# Fitting a helical minibinder to a DUF2089 protein

The site on this DUF2089 domain-containing protein from Planctomycetota posed a problem of mixed chemistry. Its helices present aliphatic and aromatic side chains bordered by glutamates, so a binder has to cover a greasy surface while accommodating negative charge at the edges.

Target sequence: MDKTQTQRENWLDVLSEEDSAFLKRFLLASGSLKQLAKEYDVSYPTVRARLDRLIEKVQSYEQEHTKSEFERILLATYAEGNLSRETMKVLIRAYQNETAAE

The starting design was a 92-residue minibinder: SLKERMRRRIRILREMIRLLGKEIKNLIARVKRLKRKIKALKAEGPTPDNVKEVKRLKKIIKDVKASIKQVKAIKKDLVASHKAQKAELAAQ

In silico complex, binder last:
Amino acid sequence: MDKTQTQRENWLDVLSEEDSAFLKRFLLASGSLKQLAKEYDVSYPTVRARLDRLIEKVQSYEQEHTKSEFERILLATYAEGNLSRETMKVLIRAYQNETAAE
Amino acid sequence: SLKERMRRRIRILREMIRLLGKEIKNLIARVKRLKRKIKALKAEGPTPDNVKEVKRLKKIIKDVKASIKQVKAIKKDLVASHKAQKAELAAQ
Repeated sequence: MDKTQTQRENWLDVLSEEDSAFLKRFLLASGSLKQLAKEYDVSYPTVRARLDRLIEKVQSYEQEHTKSEFERILLATYAEGNLSRETMKVLIRAYQNETAAE
Repeated sequence: SLKERMRRRIRILREMIRLLGKEIKNLIARVKRLKRKIKALKAEGPTPDNVKEVKRLKKIIKDVKASIKQVKAIKKDLVASHKAQKAELAAQ
């Protein structure tokens, strides 16, 4: 997702067609990986690994989207004249304090 | 148009206010986690390493609390601005 181009995109947009089909079948199976393994004619560990990769993909998107959303809205707020440059710097610093490692 | 531009300014401002509320909540949660760490270190006893780490964590808590105070003040100002801008739009 491009931080400057995509305003209404969500995590579904980063899924391939195959990812989306897998997710749909997972939901229709009520989360049963045993049922998915039968449907895909693969082993349980194979479908488990596929689910884990999908989860990681969604998690990565969520992390980048959250940071991107804050940065995008902050810059827009400044551009519309609702923040001084000094206030924007304070908010950037505060955001760093939220995300700083221990 | 003027009204469309005013509506966009108000919408963006509302989103910033929402995000600042979320940030304050997260900063408060971080203070709570750091305090739990300090409590655990003190329960282990006052080894030189534990005393040094407690002192480091207390400095971080002080900095995070200062950020919370600043962000709360900024959010309060933006809420007032949001209210004023909505009133201005209604008068158009």

The binder's first helix ran along the site from target E80 to E98, while its second lay against target L83, T87, V90 and L91. All structures and binding outcomes here were computed, with no experiment behind them. Each design made one change to the reference, meaning the best design so far, which at first was the starting design.

## L78→V

Binder L78, in the second helix, packed against target L83. With valine there, the prediction was a large loss of binding, and no reliable pose emerged. Valine is shorter and its β-branch suits helices poorly, so either reach or helix stability may have suffered.

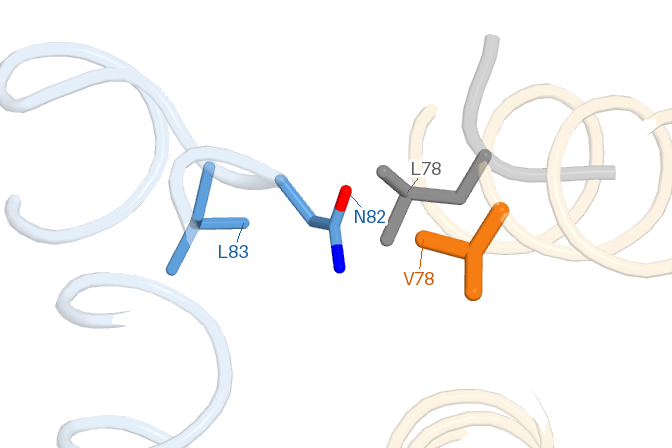
L78→V beside target N82 and L83, with the old side chain gray, the new one orange and target residues blue. Each close-up shows one of several predicted models, with close polar atoms joined by dashes; the text follows the consensus of the predictions, so the two can differ.

## N26→R

Binder N26, in the first helix, lay against target E98 and hydrogen-bonded to it. Arginine left predicted binding about where it was and was not kept. It formed a salt bridge with E98, probably trading one polar contact for another of similar worth.

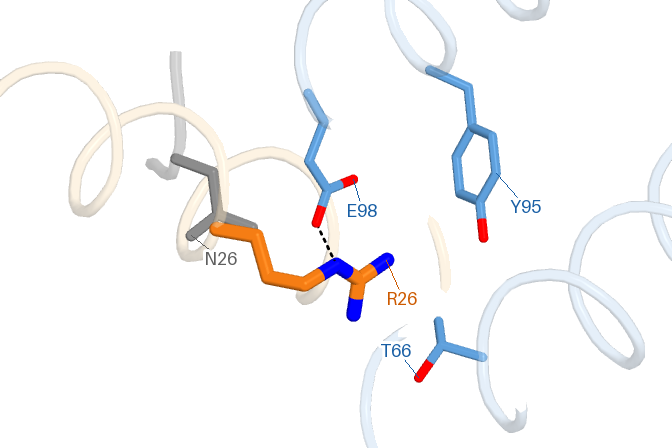
N26→R with target T66, Y95 and E98.

## L27→Y

The neighboring binder L27 rested on target N97 and E98. For tyrosine, the computed verdict was neutral, and leucine stayed. The new side chain touched E98 and hydrogen-bonded to the backbone of target A94, but binder N26 lost its hold on E98, so gains and losses may have cancelled.

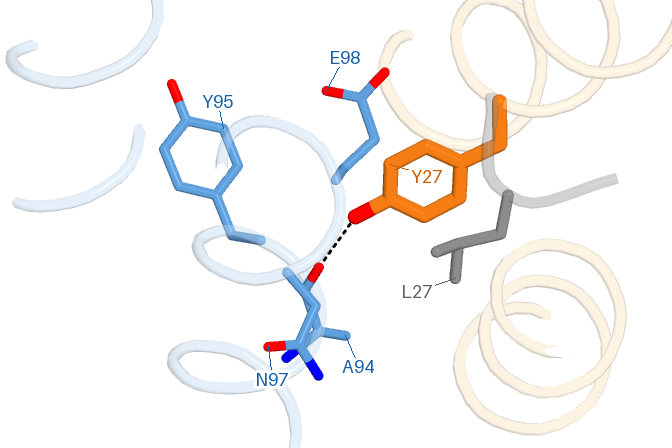
L27→Y with target A94, Y95, N97 and E98.

## S67→W

Binder S67, in the second helix, touched target A94 and hydrogen-bonded to N97. Tryptophan was predicted to bind less well and was dropped. The ring spread over target V90, L91 and A94, but the serine's hydrogen bond disappeared, as did those from binder N26 to E98 and binder R30 to the N97 backbone. Its bulk probably disturbed this polar cluster.

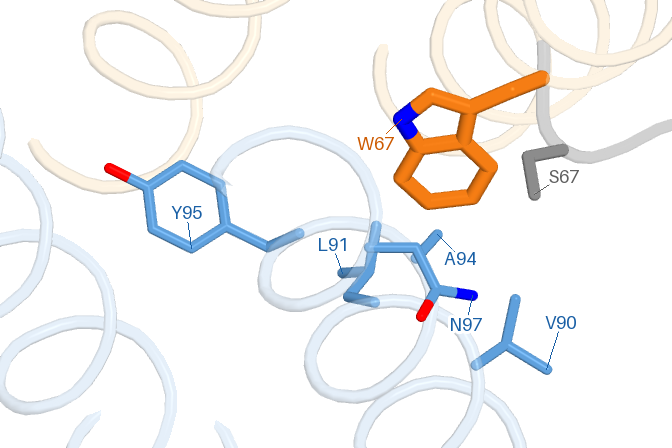
S67→W with target V90, L91, A94, Y95 and N97.

## L20→M

Binder L20, in the first helix, packed on target L91. Methionine made no appreciable difference to modelled binding, so the reference stood. It also met L91, suggesting that either hydrophobic side chain could serve. Elsewhere, binder E23 picked up target F70, and binder L78 slipped off target L83.

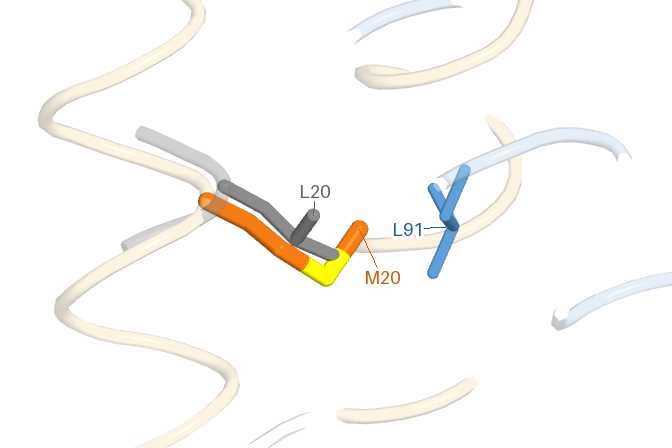
L20→M with target L91.

## L20→E

The same leucine on target L91 was next changed to glutamate. The computed result was strongly unfavorable, and the change was discarded. The binder adopted a different pose, with E20 salt-bridged to target R50 and close to the like charge of target E18. Burying a carboxylate against L91 was presumably too costly.

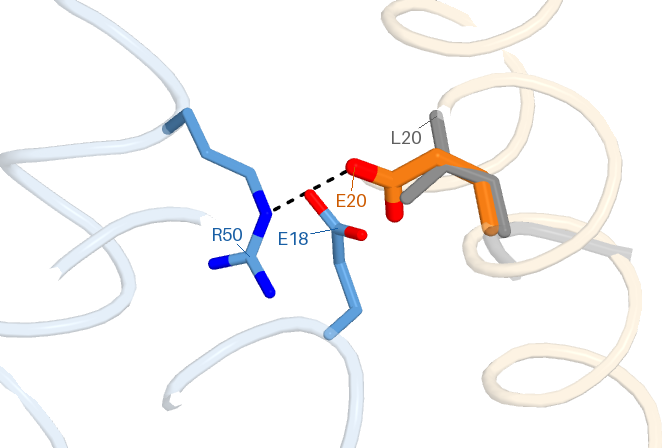
L20→E with target E18 and R50, the old binder superimposed on the new pose.

## L27→M

Binder L27, lying on target N97 and E98, was changed to methionine. Predicted binding improved, and this design became the reference. M27 retained only the E98 contact, and binder N26 lost its hydrogen bond to that residue, so the contacts do not explain the gain. A flexible, unbranched chain may simply have fitted more easily.

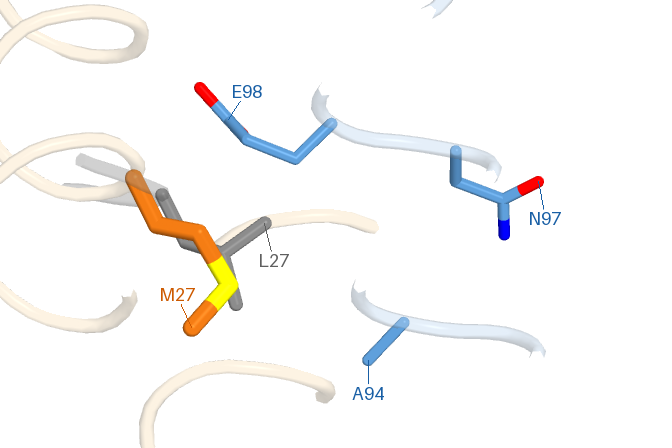
L27→M with target A94, N97 and E98.

## M16→V

Binder M16, in the first helix, nestled among target F70, I73, L74 and T77. Valine sharply weakened predicted binding and was not kept. No dependable pose was found, plausibly because such a short side chain could not fill this hydrophobic patch.

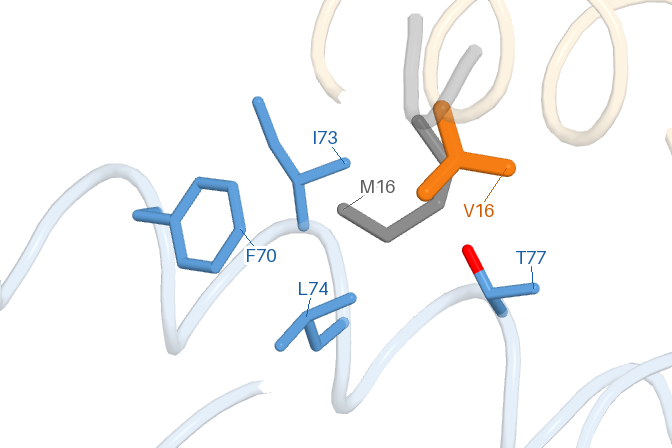
M16→V with target F70, I73, L74 and T77.

## A29→R

Binder A29, in the first helix, had no lasting contact with the target. The computed call on arginine was neutral, and alanine remained. R29 found no steady partner either, which suggests that positive charge alone did little without an acid in reach.

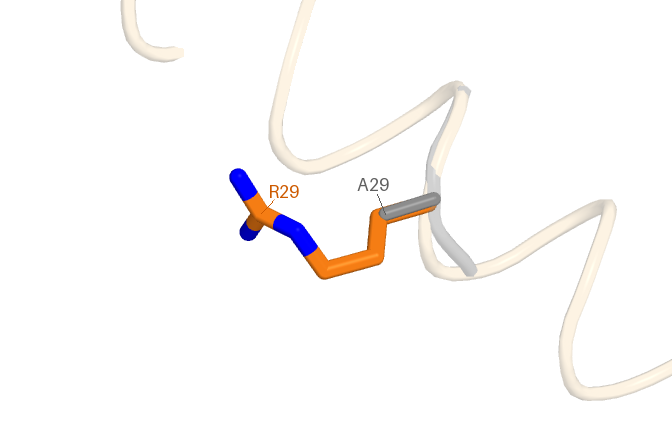
A29→R, with no target residue near enough to be drawn.

## N26→K

In the reference carrying M27, binder N26 still touched target E98. With lysine, the prediction was an improvement, and the change was carried forward. K26 formed a salt bridge with target E102, at the end of the chain. Engaging this different acid may explain why lysine helped where arginine had not, although arginine was tried before M27 was present.

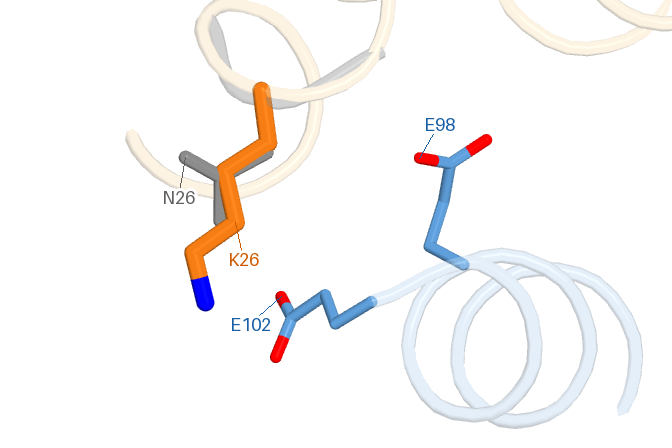
N26→K with target E98 and E102.

## M16→L

Binder M16, against target F70, I73, L74 and T77, was now changed to leucine. Modelled binding weakened, though less than with valine, and methionine stayed. L16 held the other contacts and added target L83, but lost F70. Methionine's length and shape seemed to matter beyond hydrophobicity alone.

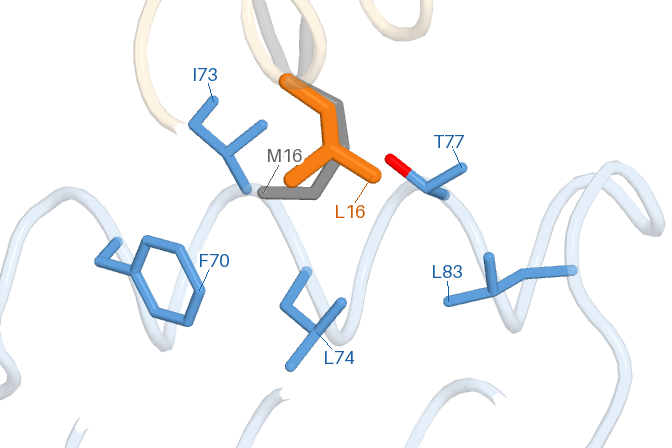
M16→L with target F70, I73, L74, T77 and L83.

## E23→R

Binder E23, in the first helix, lay against target F70 and Y95. Reversing its charge with arginine was computed to be unfavorable, so the reference held. R23 kept both aromatic contacts and paired with target E98, while the bridge from binder K26 to target E102 vanished. The new charge may have crowded the nearby lysine, but the contacts leave the cause uncertain.

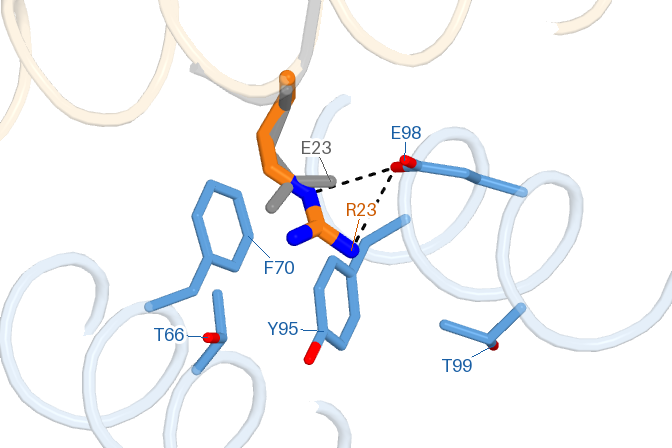
E23→R with target F70, Y95 and E98, the old binder superimposed on the new pose.

## L78→T

By this stage, binder L78 only grazed target N82 and L83. With threonine, predicted binding fell steeply, and the change was dropped. As with valine, no credible pose emerged. Such faint contacts cannot account for this; both replacements are short and β-branched, so leucine may have been supporting the binder's own helix or packing.

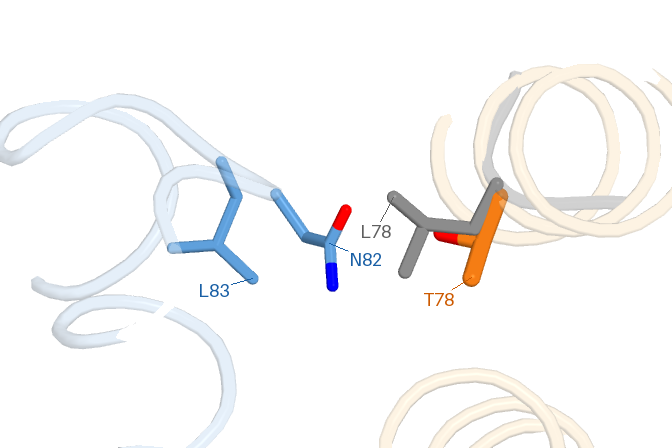
L78→T with target N82 and L83, the variant superimposed on the earlier design's pose.

## I74→F

Binder I74, in the second helix, packed on target T87 and L91. Phenylalanine greatly weakened modelled binding and was set aside. The complex had no trustworthy pose, perhaps because a rigid ring could not fit where isoleucine had sat.

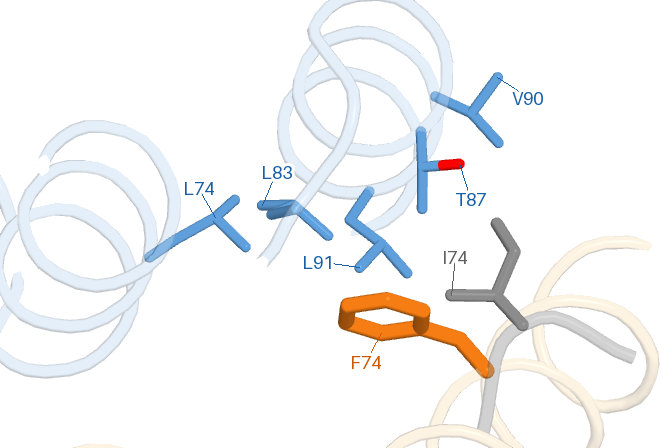
Binder I74→F with target L74, L83, T87, V90 and L91.

## L19→V

Binder L19, in the first helix, touched target E69, F70 and I73. Valine was neutral in the prediction, and leucine was retained. V19 kept F70 and I73, apparently enough here. Binder K22 gained a salt bridge with target E69, among other new contacts, which may have offset the loss of the bridge from K26 to target E102.

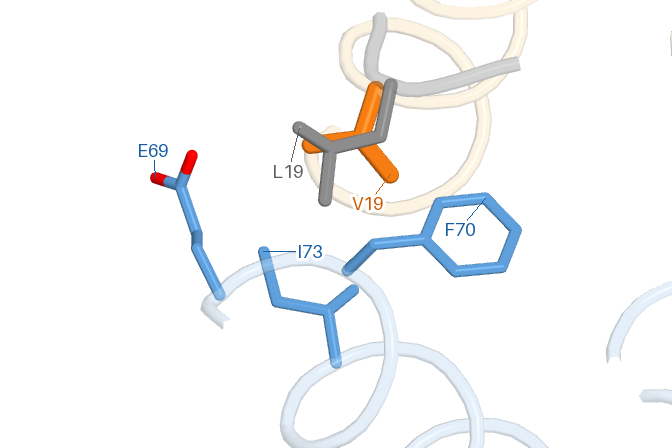
L19→V with target E69, F70 and I73.

## M16→S

Binder M16, packed on target F70, I73, L74 and T77, was changed to serine. The predicted loss of binding was large, and the reference stood. No convincing pose was found. Small and polar, serine would presumably have left the patch unfilled.

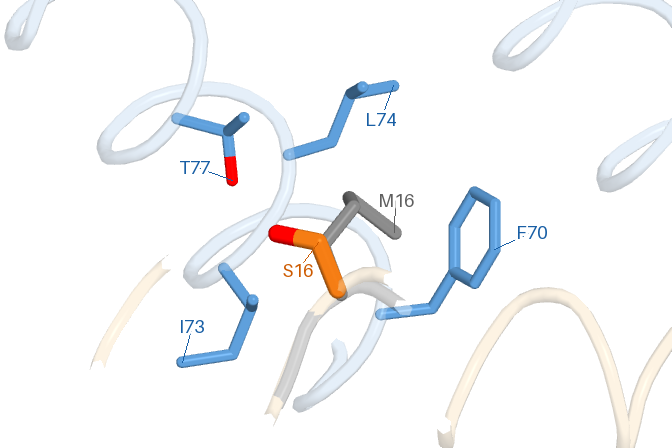
M16→S with target F70, I73, L74 and T77, the variant superimposed on the earlier design's pose.

## E23→L

Binder E23, resting on target F70 and Y95, was changed to leucine. Predicted binding strengthened, and this design became the reference. L23 kept both aromatic contacts and added target A94 and E98. Since arginine had fared worse than glutamate, the position seemed to favor a nonpolar side chain over either charge.

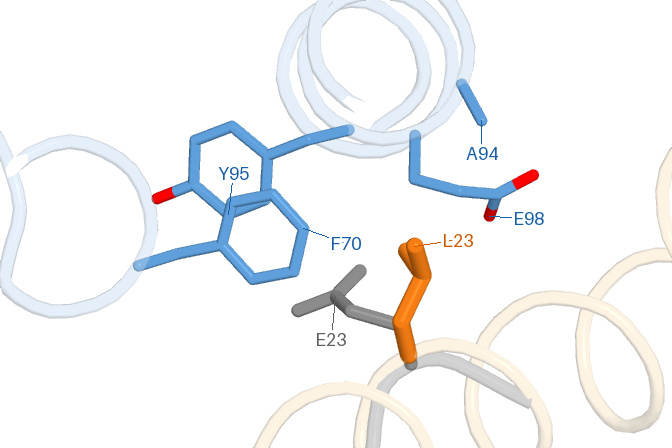
E23→L with target F70, A94, Y95 and E98.

## What this target wants from a binder

The best design combined L27→M, N26→K and E23→L. Its predicted binding was far better than that of the start, and its interface was modelled with confidence.

Final sequence: SLKERMRRRIRILREMIRLLGKLIKKMIARVKRLKRKIKALKAEGPTPDNVKEVKRLKKIIKDVKASIKQVKAIKKDLVASHKAQKAELAAQ

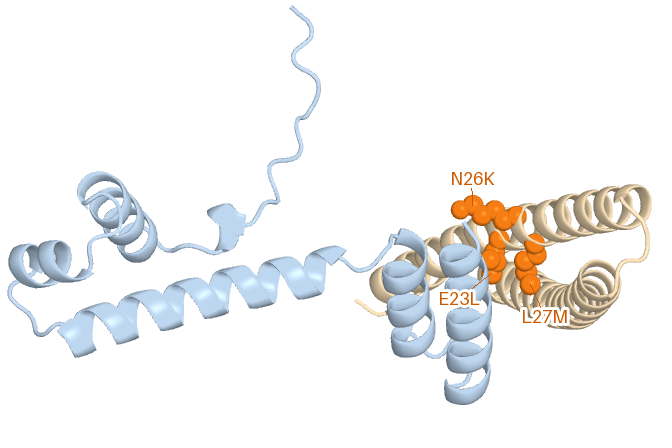
The whole final complex, with the target pale blue, the binder pale orange and side chains that differ from the start as orange spheres.

The predictions favor a hydrophobic stripe along the binder's first helix. Methionine did best at 16, spanning target F70, I73, L74 and T77. Position 19 accepted leucine or valine, 20 accepted leucine or methionine against target L91, and 23 preferred leucine against target F70 and Y95. On the second helix, they favor keeping isoleucine at 74, leucine at 78 and the small, polar serine at 67.

At the acidic edge, they favor binder methionine at 27 beside target E98 and lysine at 26 reaching target E102. Binder R8, R18 and R30 paired with target E80, E69 and E98 in the final model, but were never varied.

The changes to avoid, on these predictions, are shorter side chains at binder positions 16 and 78, charge at 20 or 23, and large rings at 67 or 74. A new salt bridge did not by itself promise better predicted binding, even beside so many glutamates.